User: The target is a Frankiaceae (SSU ribosomal protein S18P)-alanine acetyltransferase: MAAVSHPSGNRPAEQVELLPMRWWHLAGIASLERRVFDLDPWSAELFWSELAQGESRNYLVAMSAGSIVGYSGLALQGDESYIQTIGVVPEMRGRHVGTRLMLAQLREARRRGARSCGLEVRTDNHPARALYARLGFVDLGVRRGYYQPSGGDAYVMRARPIDTVGYGALLDQTAAAIDRDARAAS

The starting minibinder is: SKKRRALEYHLFKYELKLIERGRPLTRDGLDEFIRAYKRRFGGLVDEDDVEQVRRDYEENRDYILRNP

Where do they meet?

Reply: The site includes the target's helical residues W23 through A27, A44, E45, W48 and A52, with R22 in a loop and M63 and I68 in strands. The binder faces it with helices 1 and 3. All structures and outcomes here are computed, and none has been checked experimentally.

User: True or false: R5M with N60M strengthens binding.

Reply: False; predicted binding gets weaker. The binder's R5, in helix 1, hydrogen-bonds to the backbone of target A52, and N60, in helix 3, to target W24. Methionine is poorly suited to either bond, but the design has no reliable placement, so neither substitution can be singled out.

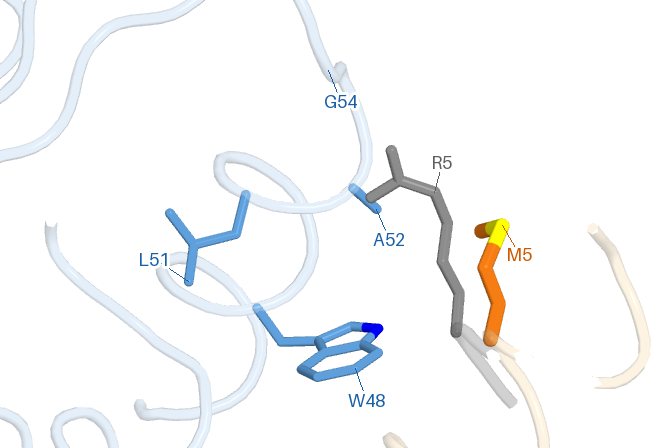
R5M near target W48 and A52, with the old side chain gray, the new one orange and target residues blue. Each close-up shows one of several predicted models, with close polar atoms joined by dashes; the text goes by what most predictions agree on, which may be fewer bonds.

User: True or false: Y9F with I64V changes binding very little.

Reply: False; modelled binding deteriorates. Binder Y9 rests against target W48, and binder I64 against target W24. Removing a hydroxyl and a methyl leaves the docking uncertain, and the contacts don't reveal which matters.

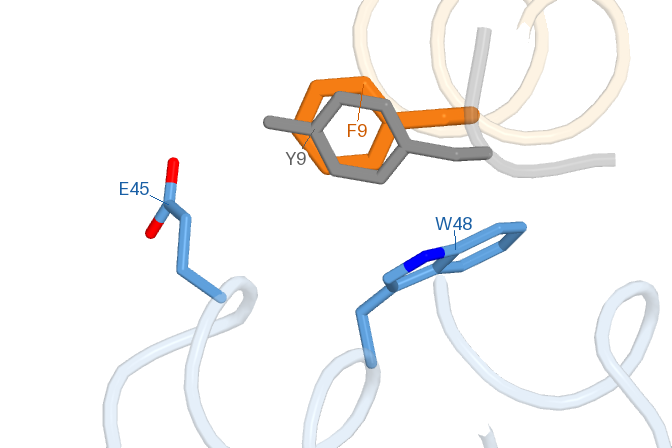
Y9F beside target E45 and W48.

User: Does F12R disrupt association?

Reply: Yes, association is predicted to suffer, with no clear binding mode. The binder's F12, in helix 1, nestles among target L26, A44 and W48, a nonpolar patch that probably accommodates a charge poorly.

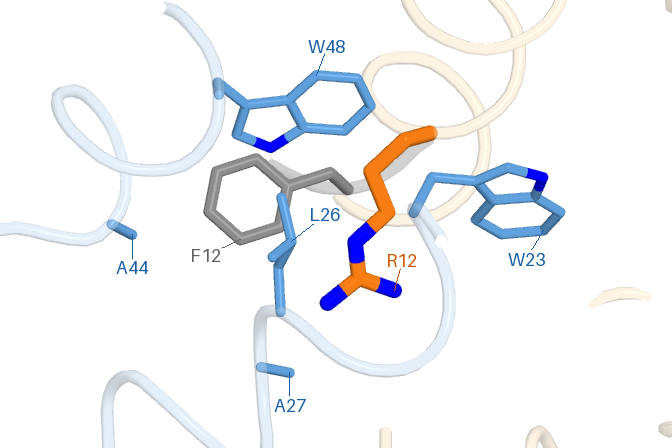
F12R among target L26, A44 and W48.

User: True or false: I19V strengthens binding.

Reply: True, predicted binding improves greatly, and this design becomes the current lead. Valine keeps isoleucine's contact with target A27, while binder L16 newly reaches target A44. The smaller side chain may let helix 1 settle more snugly.

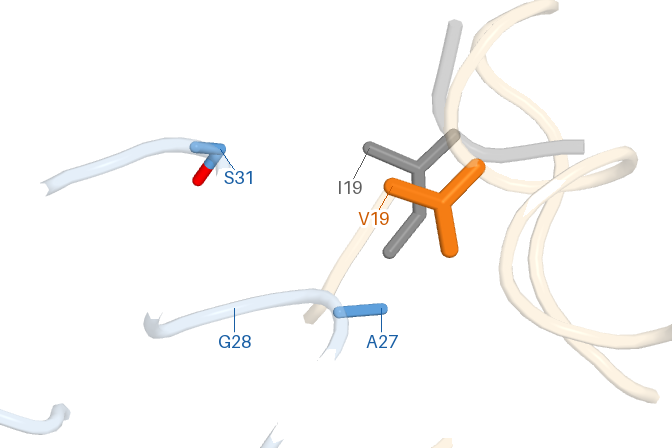
I19V near target A27, G28 and S31.

User: True or false: compared with the current lead, R66Y changes binding very little.

Reply: False; computed binding deteriorates sharply, and the placement becomes unreliable. The binder's R66, in helix 3, hydrogen-bonds to the backbone of target A65 and lies against G66. A rigid tyrosine probably cannot match arginine's flexible reach toward that loop.

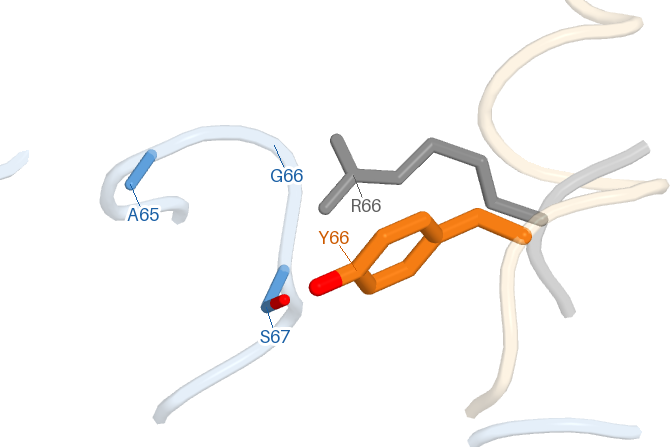
R66Y beside target A65, G66 and S67.

User: Does F12E disrupt association?

Reply: Yes, severely in the prediction, which finds no convincing arrangement. Glutamate removes the ring that meets target L26, A44 and W48, and may repel target E45. Since both charges fare poorly here, nonpolar packing seems to be what counts.

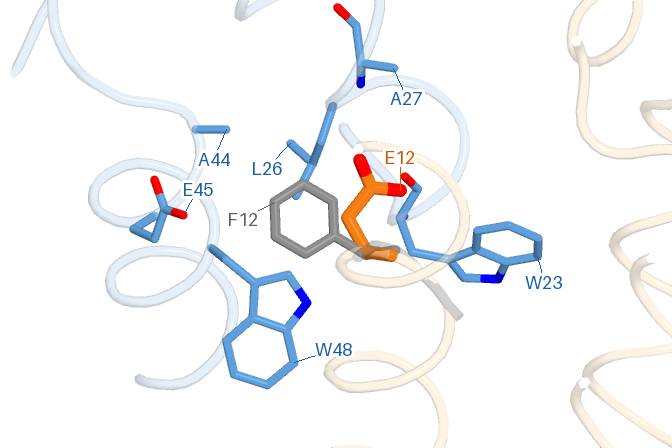
F12E near target L26, A44, E45 and W48.

User: True or false: D56Y with N67D strengthens binding.

Reply: False; predicted binding gets much weaker, without a dependable pose. Binder D56, in helix 3, forms a salt bridge with target R22 and touches W24, whereas the binder's loop residue N67 only grazes the target. Losing the bridge is a plausible cause, though neither substitution is tested alone.

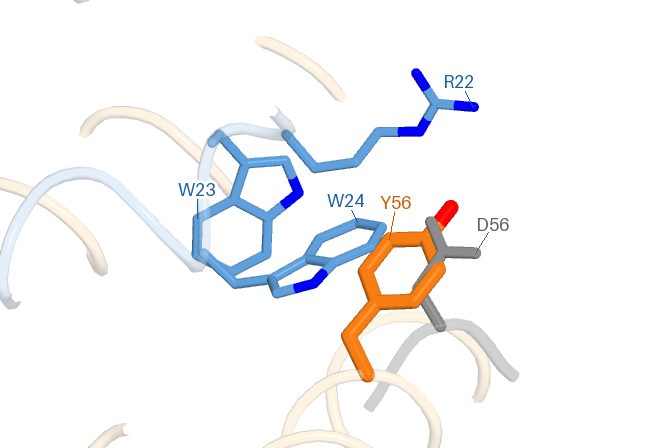
D56Y beside target R22, W23 and W24.

User: True or false: Y9W with L11M changes binding very little.

Reply: False; modelled binding deteriorates greatly. Both helix 1 positions keep their partners, target W48 and W23 respectively, but binder L25 loses touch with W23. The new shapes may disturb the packing around these tryptophans.

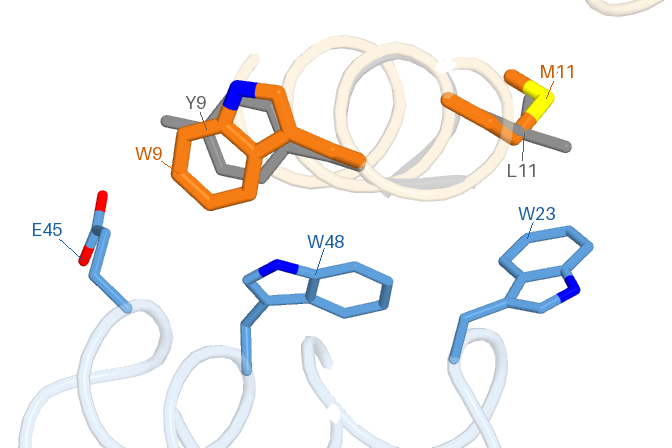
Y9W and L11M with target W23, E45 and W48.

User: Does L25H disrupt association?

Reply: Yes, the predicted disruption is large. Leucine in this binder loop leans on target W23, while the more polar histidine makes no lasting contact. Binder V19 also leaves target A27, D56 loses its bridge to target R22, and N60 its hydrogen bond to target W24. The leucine apparently helps hold both helices in position.

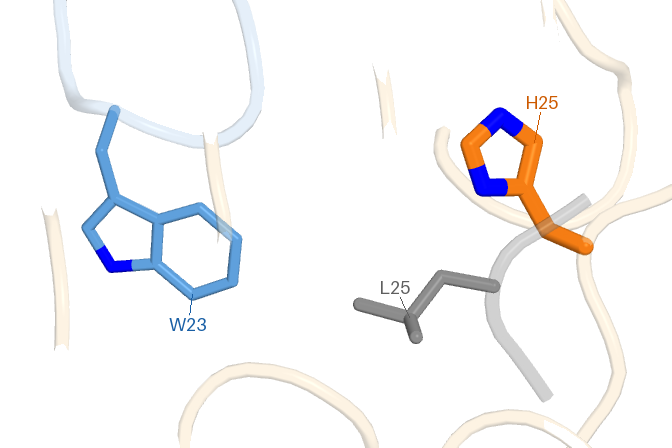
L25H near target W23.

User: True or false: R5L strengthens binding.

Reply: True, predicted binding improves greatly, making this the current lead, with I19V retained. Arginine here only rests on target A52 by this stage, whereas leucine packs against W48. A compact hydrophobic side chain probably suits that indole ring. Methionine is hydrophobic too, but its earlier result is entangled with N60M.

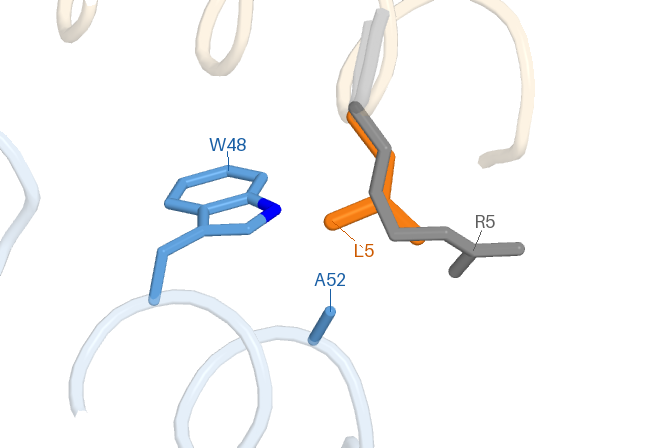
R5L beside target W48 and A52.

User: True or false: L16I changes binding very little.

Reply: False; computed binding deteriorates. Leucine spans target A27 and A44, but isoleucine, branching closer to the backbone, reaches only A27. Binder R66 also loses its hydrogen bond to the backbone of target A65.

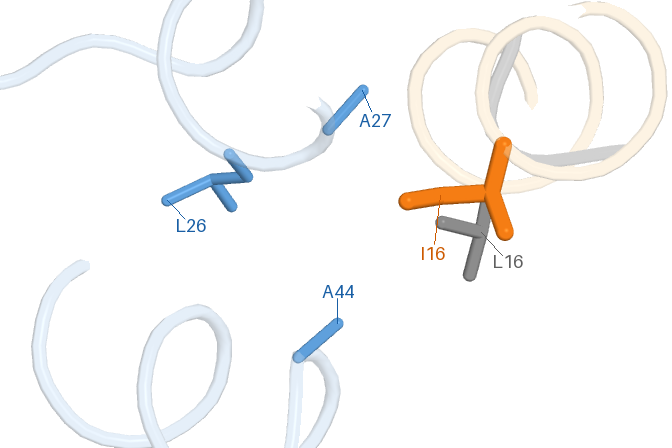
L16I near target L26, A27 and A44.

User: Does Y9I with N60L disrupt association?

Reply: Yes, predicted association is far poorer, and the docking is unresolved. The binder gives up an aromatic ring against target W48 and an amide that hydrogen-bonds to target W24. Either loss could be responsible.

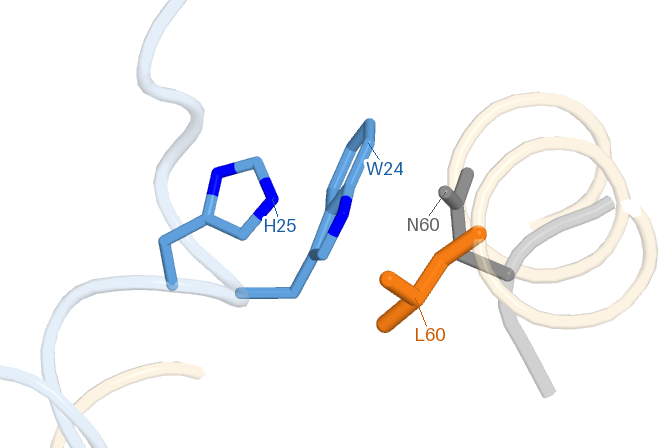
N60L beside target W24 and H25.

User: True or false: E15H with Y63F strengthens binding.

Reply: True, predicted binding improves, and both substitutions join the current lead. In binder helix 1, E15 merely brushes target W23 and W24, while histidine packs against both. In helix 3, phenylalanine keeps tyrosine's contacts with target W24, H25, M63 and I68, though binder N60 loses its hydrogen bond to W24. Better ring packing may explain the gain, but the credit can't be divided.

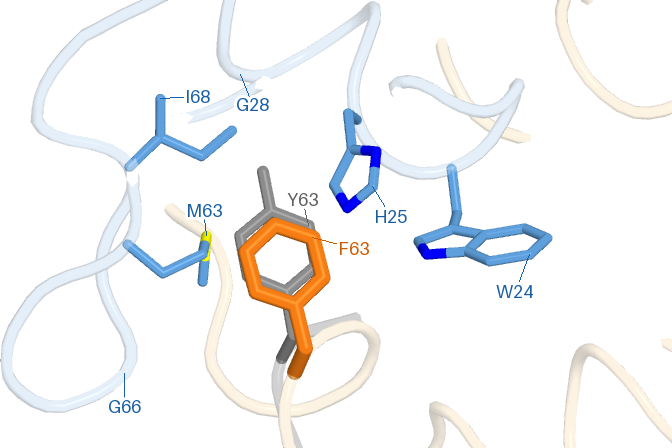
Y63F among target W24, H25, M63 and I68.

User: True or false: L5A with F12Y changes binding very little.

Reply: False; modelled binding deteriorates sharply. Binder L5 now covers target W48 and A52, and alanine scarcely reaches W48. Tyrosine at position 12 adds contact with target W23 and a hydrogen bond to E45, but loses A44, as does binder L16. The new bond seemingly cannot offset the pair's lost packing.

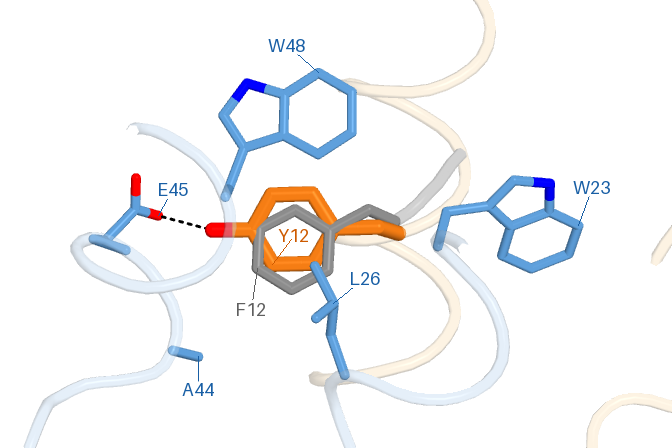
F12Y near target W23, L26, A44, E45 and W48.

User: Does E8D with L16M disrupt association?

Reply: No, predicted association is essentially unaffected, and the current lead stays. Aspartate still touches target W23 and W48 but lacks glutamate's salt bridge to R22. Methionine, like leucine, reaches target A27 and A44. Both may be tolerated, or their effects may cancel.

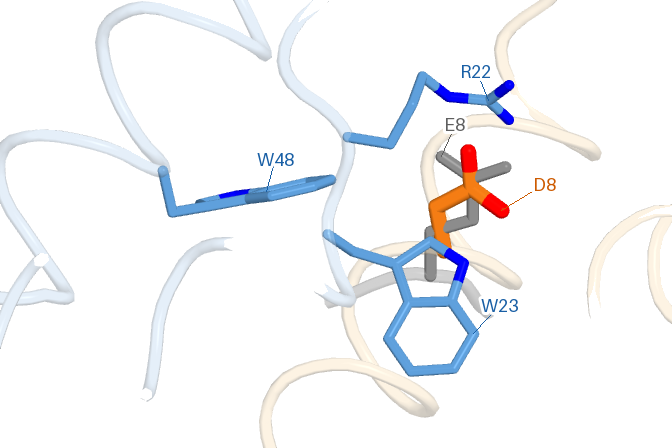
E8D beside target R22, W23 and W48.

User: Which design is best overall?

Reply: The one carrying R5L, E15H, I19V and Y63F, predicted to bind far better than the start, with a confidently modelled interface: SKKRLALEYHLFKYHLKLVERGRPLTRDGLDEFIRAYKRRFGGLVDEDDVEQVRRDYEENRDFILRNP

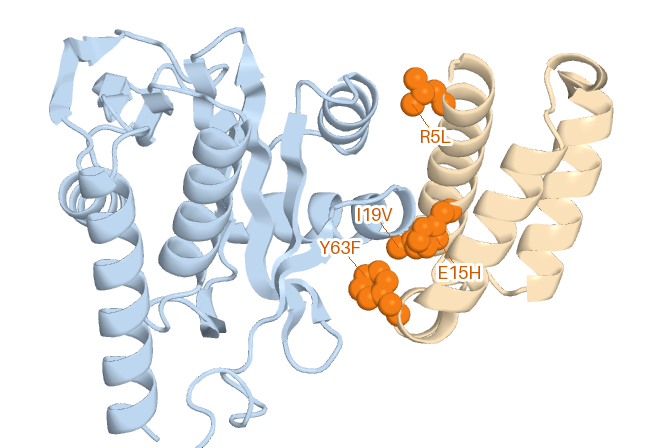
The final complex, with the target pale blue, the binder pale orange and the changed side chains as orange spheres.

User: What does this target want from a binder?

Reply: The predictions favor close, largely nonpolar packing around target W23, W24 and W48. On the binder, that means leucine at 5 against W48, phenylalanine at 12 in the L26, A44 and W48 patch, and leucine at 25 on W23. Position 16 seems to need enough reach for A44, while 19 prefers valine to isoleucine beside A27. Histidine at 15 and phenylalanine at 63 are favored as a pair around W24.

The predictions also support keeping binder R66 at the target's loop backbone and, less certainly because they only change in pairs, Y9, D56 and N60. Avoid charge at 12, isoleucine at 16, histidine at 25, tyrosine at 66, and trading nonpolar packing for an extra hydrogen bond.